Mutating a minibinder against a TrmB-type transcription regulator domain

Target sequence: MGDGNIDKFIRVLRELGFTTYESKVLACLSLRREALKVSELSMMTDLPRTKVYSVISSLNEEGFVKVHSGRPLKVSAPSPNEMASLLAERVIENARARLNVISRLYSLNLDEGLWIFERSIIPVRGENVISKMARIIINSAKERINLVISEKNVNLIPKLPNIDIRAVLETPSIQPRLGIPKVNCRVVGKHGIFMISNERACILSDEGLKSGVYASEGPLLSALLNLFRGLYNSGSPVIS

Starting binder: MSELIKKIIKALYDVLIENGDLDISYEEFEKKFEEYKEKNPDAADEFFILIQFLREIARERRRRR

This is the structural model for those sequences.
């Protein structure tokens, strides 16, 4: 009779990294609860005696079987509690090894001298993320907001607070839609970007909001603020 | 390279020169970025490449100290 319990146990042991032969021997011993001769194991597992001996030797070194000296030699599994502890240790050790690999990869990528990745620069992707971060920058602004806005994305700008706001616009028709004083706006024509900043942070993307960067300190933030200044100073006033 | 990345690269170069963090020409800086892009032809995102490039510049600067 094909025993569904032994087959399930063999499958679980294989998932834990035991070989097929090891899984068969270990499952057989675990379900019997008595010491067995090598000949009995060979018959029950349908493995040659030489394979059973080598599997027992390997499992015994790791503590998954107990070898009882005598004539004939007999083998048993540990108690159910001992077995559960040994299998749990194997699961934990496998998880720890994977976490150590991940931790080393992050350590190499987050070198202490690389200020760019620790606090100041976050790549962002997609309209939902970029527009949400833009709203956060606007809503957290206390002293000023800088905007670089195209026709494509003017509808993404929430109600602006009553603070110092400057805007670089693709066209003059955007100005009344934002409600910013004409003196604070400059028109540069098609610029292809979307940029929102306050004094502490900046988000910059393509005008389609496919991908961009968030910067909150360091040379990139300074560079993005200088980029805004250059665009603003090169622009034309909105003519009344 | 997209026009957006070109603007960012130029602006970053200007800040790094102003701060004394670089001592190479803009042509050499831009060439280094283009060479870095060629080593990563399967990169999905221009901003990912830019961030990795900035990491390399920071490593190079630390070695000089």
């Amino acid at each position: 009779m094909g025993d569904g319990n032994i087959d399930k146990f063999i499958r679980v042991l294989r998932e834990l990294g035991f070989t097929t032969y090891e899984s068969k021997v270990l499952a057989c011993l675990s379900l019997r609860r008595e010491a067995l001769k090598v000949s009995e194991l060979s018959m029950m597992t349908d493995l040659p005696r030489t394979k059973v001996y080598s599997v027992i030797s390997s499992l015994n070194e790791e503590g998954f079987v107990k070898v009882h000296s005598g004539r004939p030699l007999k083998v048993s599994a540990p108690s159910p509690n001992e077995m559960a502890s040994l299998l749990a240790e194997r699961v934990i050790e496998n998880a720890r090894a994977r976490l150590n690999v991940i931790s080393r990869l992050y350590s190499l990528n987050l070198d202490e001298g690389l200020w760019i990745f620790e606090r100041s620069i976050i790549p962002v992707r997609g309209e939902n993320v970029i527009s949400k971060m833009a709203r956060i920058i606007i809503n957290s602004a206390k002293e000023r907001i800088n905007l670089v806005i195209s026709e494509k994305n003017v509808n993404l700008i929430p109600k602006l607070p009553n603070i110092d706001i400057r805007a670089v616009l693709e066209t003059p028709s955007i100005q009344p839609r934002l409600g910013i004083p004409k003196v604070n706006c400059r028109v540069v024509g098609k610029h292809g970007i979307f940029m929102i900043s306050n004094e502490r942070a900046c988000i910059l993307s393509d005008e389609g909001l496919k991908s961009g960067v968030y910067a909150s300190e360091g040379p990139l933030l300074s560079a993005l603020l200088n980029l805004f200044r250059g665009l603003y100073n090169s622009g034309s006033p909105v003519i009344s | 390279m997209s026009e957006l990345i070109k603007k960012i690269i130029k602006a970053l170069y200007d800040v790094l020169i102003e701060n004394g963090d670089l001592d190479i020409s803009y042509e050499e800086f831009e060439k280094k970025f283009e060479e870095y892009k060629e080593k990563n032809p399967d990169a999905a995102d221009e901003f990912f490449i830019l961030i990795q490039f900035l990491r390399e510049i920071a490593r190079e600067r630390r070695r000089r100290r």

The target was a TrmB N-terminal domain-containing protein from the TACK group. The 65-residue binder laid its first and third helices against a largely hydrophobic surface, formed by target strands around Ile121, Leu204 and Val213 and a helix spanning Pro219 to Leu227. All structures and binding effects here were computed, not measured. Each step mutated the template, meaning the best design so far.

Step 1 put phenylalanine in place of binder Ala11, which rested on target Ala223. The mutation was predicted to diminish binding. No reliable pose emerged, perhaps because the ring needed more room than two facing alanines left.

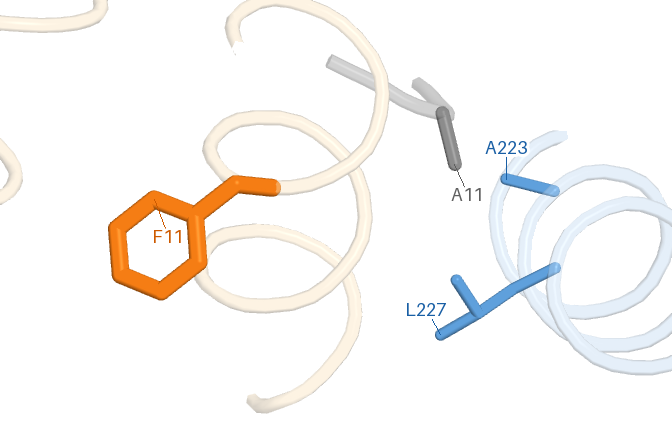
Phenylalanine in place of Ala11, overlaid on the earlier pose near target Ala223 and Leu227, with the old side chain gray, the new orange and the target blue. These views use one predicted model apiece and draw its polar contacts as dashes; the text goes by what most predictions agree on, which may be fewer bonds.

Step 2 combined glutamate in place of binder Leu4, which touched target Ile193, Leu204 and Ser205, with leucine in place of Asp45, which salt-bridged target Arg125 and hydrogen-bonded to Ser211. The pair underperformed in silico and could not be placed confidently. Either a buried charge or the lost salt bridge could have been responsible.

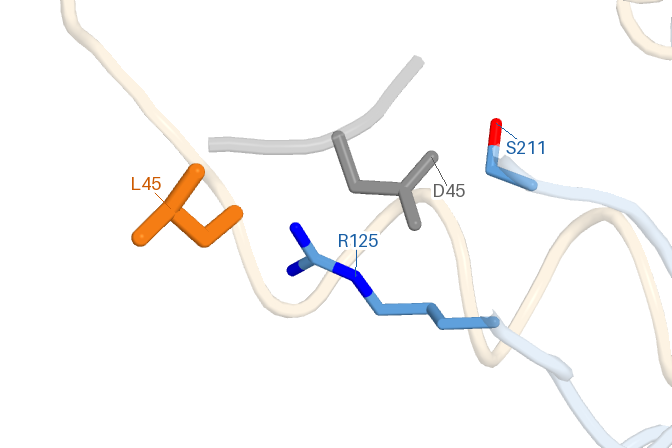
Leucine in place of Asp45, overlaid on the earlier pose by target Arg125 and Ser211.

Step 3 tried leucine in place of binder Ile8, a contact for target Leu204. Predicted binding was essentially unchanged. Leucine touched target Leu224 instead, apparently an even trade.

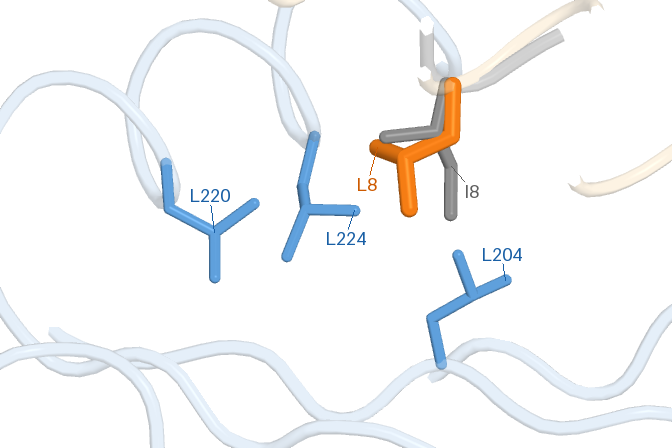
Leucine in place of Ile8, with target Leu204, Leu220 and Leu224.

Step 4 used leucine in place of binder Phe47, which lay across target Ser211, Gly212 and Val213. It scored about level with the template. Leucine kept the first two contacts, suggesting that a ring was dispensable.

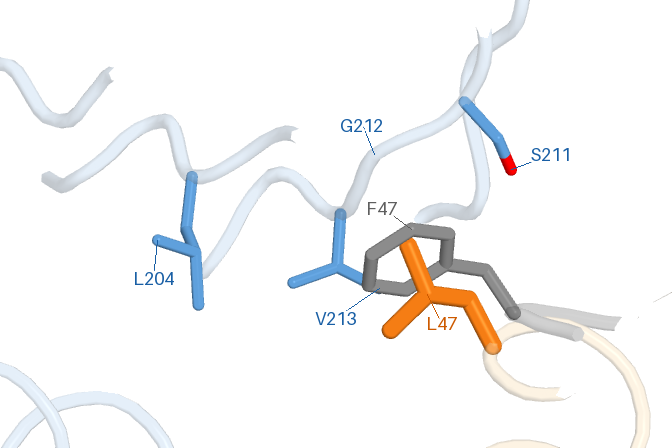
Leucine in place of Phe47, beside target Leu204 and Ser211 to Val213.

Step 5 introduced glutamate in place of binder Asn19, which had no stable target contact. Predicted binding improved, and this became the template. Glutamate only grazed target Pro219, which explains little, though binder Ile51 gained packing on target Val213, and binder Leu54 on target Leu220.

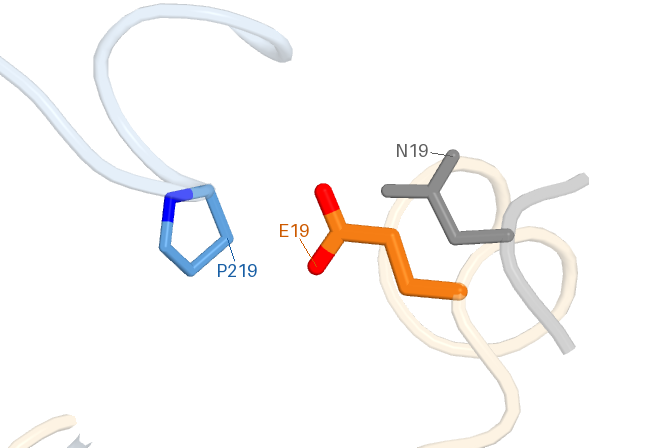
Glutamate in place of Asn19, near target Pro219.

Step 6 put valine in place of binder Ile8, by then touching target Leu204 and Leu224. It outperformed the template in silico and was kept. Valine retained only Leu224, so the shorter side chain may simply have fitted more comfortably.

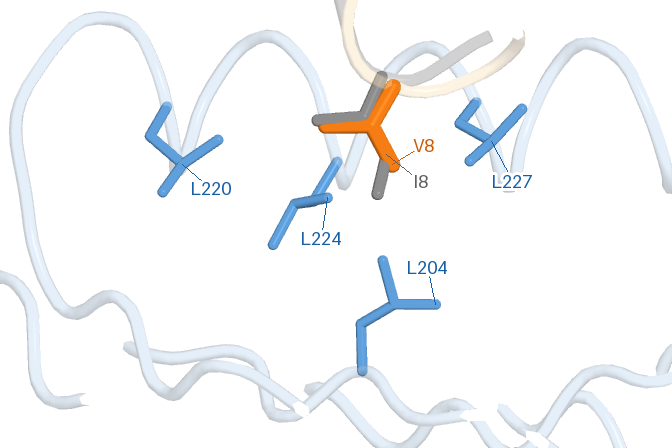
Valine in place of Ile8, among target Leu204, Leu220, Leu224 and Leu227.

Step 7 tested glutamate in place of binder Leu12, which sat against target Pro219 and Ala223. Predicted binding was sharply reduced, with no dependable pose. Burying a carboxylate against nonpolar residues probably cost water contacts that nothing replaced.

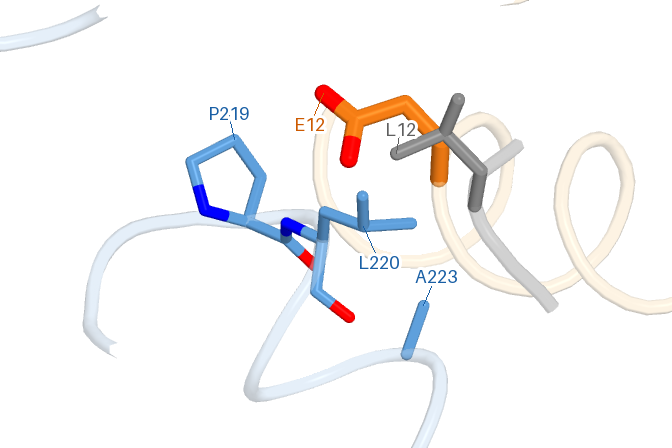
Glutamate in place of Leu12, overlaid on the earlier pose by target Pro219, Leu220 and Ala223.

Step 8 brought tyrosine in place of binder Leu54, which contacted target Leu220. This was predicted to boost binding and was carried forward. The ring spanned target Ile121, Pro219 and Leu220, and the broader packing likely helped. The pose shifted, and binder Arg55 traded a salt bridge with target Glu118 for a hydrogen bond to the Ile121 backbone. Binder Leu12 lost target Ala223.

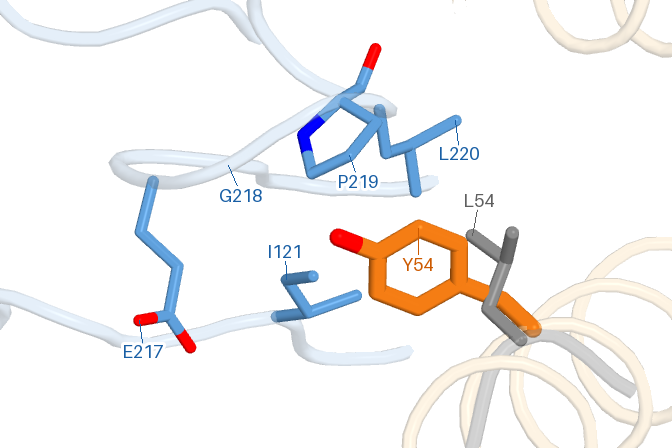
Tyrosine in place of Leu54, with the old binder overlaid on the new pose near target Ile121, Pro219 and Leu220.

Step 9 tried tyrosine in place of binder Phe47, which now covered target Leu204 as well as Ser211 to Val213. Predicted binding stayed about the same. In a shifted pose, tyrosine kept all but Leu204, and binder Leu4 lost target Asp206. The hydroxyl seemed to offer no net benefit.

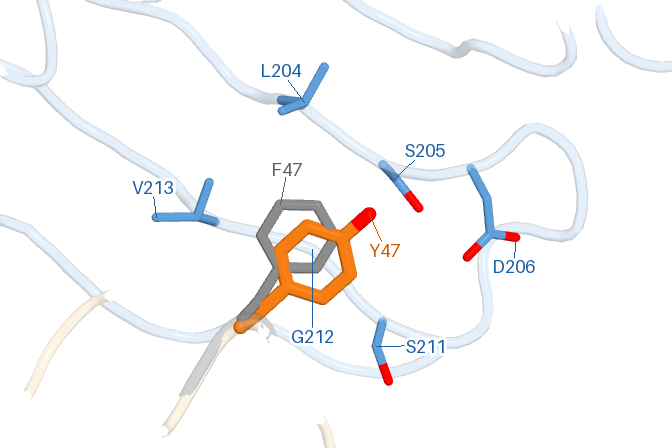
Tyrosine in place of Phe47, with the old binder overlaid on the new pose by target Leu204 and Ser211 to Val213.

Step 10 put histidine in place of binder Arg55, the hydrogen-bond donor to target Ile121. The variant scored roughly even with the template. Histidine made no lasting contact, so that bond probably contributed little.

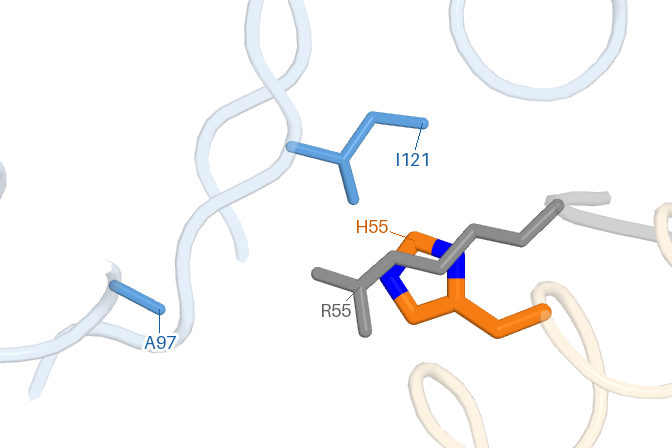
Histidine in place of Arg55, with target Ala97 and Ile121.

Step 11 tested tyrosine in place of binder Asp45, the partner of target Arg125 and Ser211. It scored far below the template. The pose moved, and tyrosine merely leaned on Arg125, apparently a poor substitute for a salt bridge and a hydrogen bond.

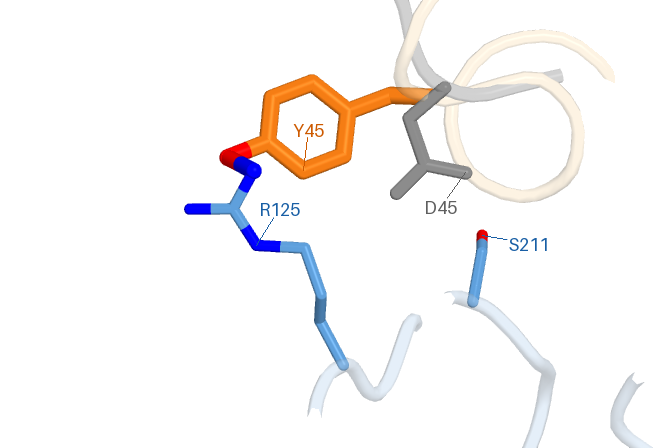
Tyrosine in place of Asp45, beside target Arg125 and Ser211.

Step 12 paired threonine in place of binder Val8, which touched target Leu224, with leucine in place of Arg59, which brushed target Glu62. Predicted binding was reduced. The pose shifted, threonine only skimmed the target's leucines, and Leu59 had no steady partner. A hydroxyl may have suited that greasy patch poorly, but neither mutation was tested alone.

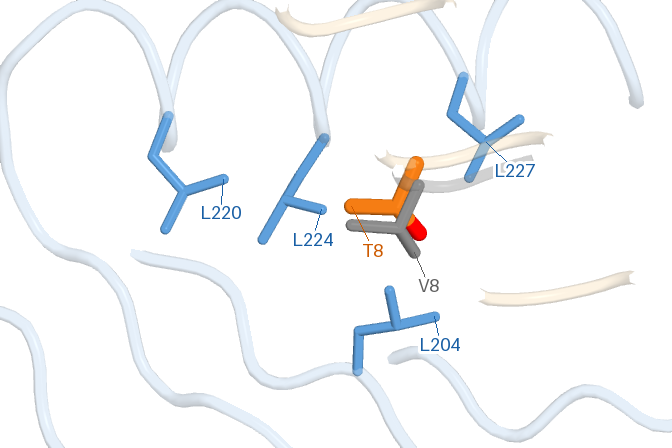
Threonine in place of Val8, among target Leu204, Leu220, Leu224 and Leu227.

Step 13 used glutamate in place of binder Tyr54, which covered target Ile121, Pro219 and Leu220. It underperformed in silico. Glutamate hardly reached those residues in the altered pose, consistent with a preference for a broad, uncharged side chain.

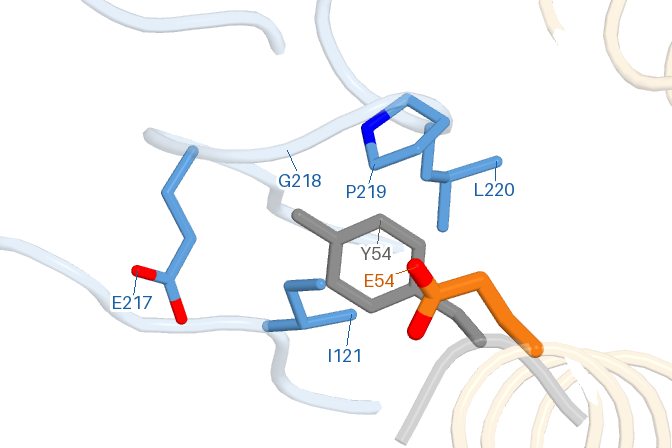
Glutamate in place of Tyr54, near target Ile121, Pro219 and Leu220.

Step 14 combined phenylalanine in place of binder Leu12, resting on target Pro219, with asparagine in place of Phe47, on target Leu204 and Ser211 to Val213. Together they were predicted to diminish binding greatly, and the pose was uncertain. Crowding at 12, lost hydrophobic cover at 47, or both could explain it.

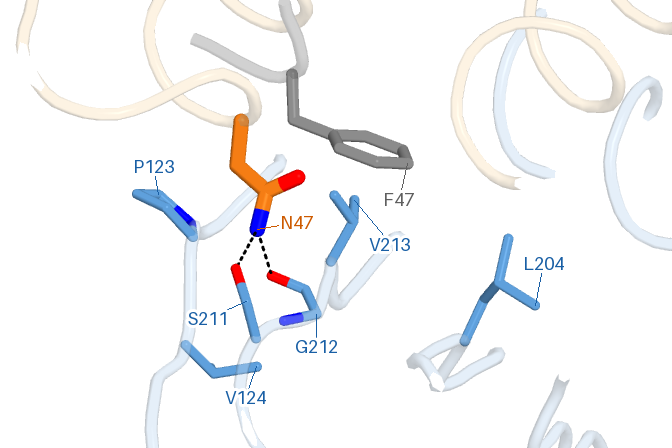
Asparagine in place of Phe47, with target Pro123, Leu204 and Ser211 to Val213.

Step 15 joined glutamate in place of binder Phe48, which touched target Pro123, with valine in place of Ile51, which touched target Ile121, Ile122, Pro123 and Val213. The pair scored above the template and was kept. Glu48 just grazed Pro123, while Val51 retained Ile121 and Pro123. Elsewhere, binder Lys39 gained a backbone hydrogen bond with target Thr20 and packing on Tyr21, and binder Asp42 salt-bridged target Arg14. These additions may explain the gain, though neither mutation can be credited alone.

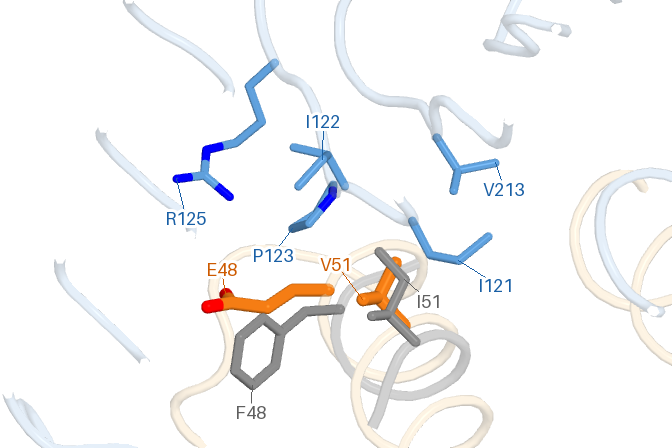
Valine in place of Ile51 and glutamate in place of Phe48, by target Ile121 to Pro123, Arg125 and Val213.

That design was the best overall. Carrying Val8, Glu19, Glu48, Val51 and Tyr54, it far outperformed the start in silico and had a confidently predicted interface.

Final binder: MSELIKKVIKALYDVLIEEGDLDISYEEFEKKFEEYKEKNPDAADEFEILVQFYREIARERRRRR

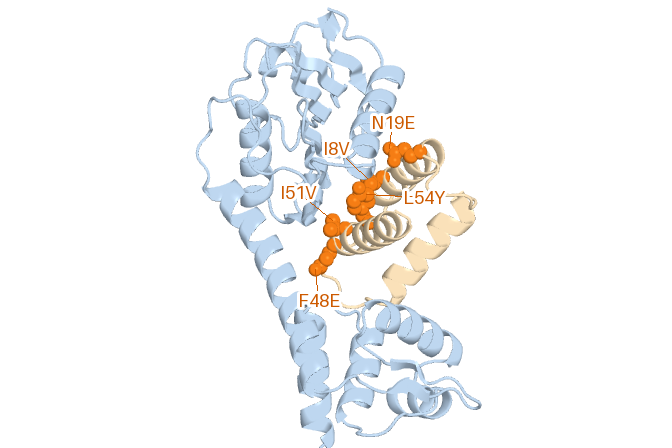
The final complex, with the target pale blue, the binder pale orange and mutated side chains as orange spheres.

The predictions favor a hydrophobic core with closely matched sizes. On the binder's first helix, that means leucine at 4, valine at 8, alanine at 11 and leucine at 12, facing target Leu204 and the Pro219 helix. On the third, they favor tyrosine at 54 and accept phenylalanine, leucine or tyrosine at 47, while Val51 with Glu48 is supported only as a pair. Around the core, they favor keeping binder Asp45 against target Arg125, along with Glu19 and probably the contacts near target Arg14 and Thr20. They argue against a bulky ring at 11, negative charge at 12 or 54, and giving up the acid at 45.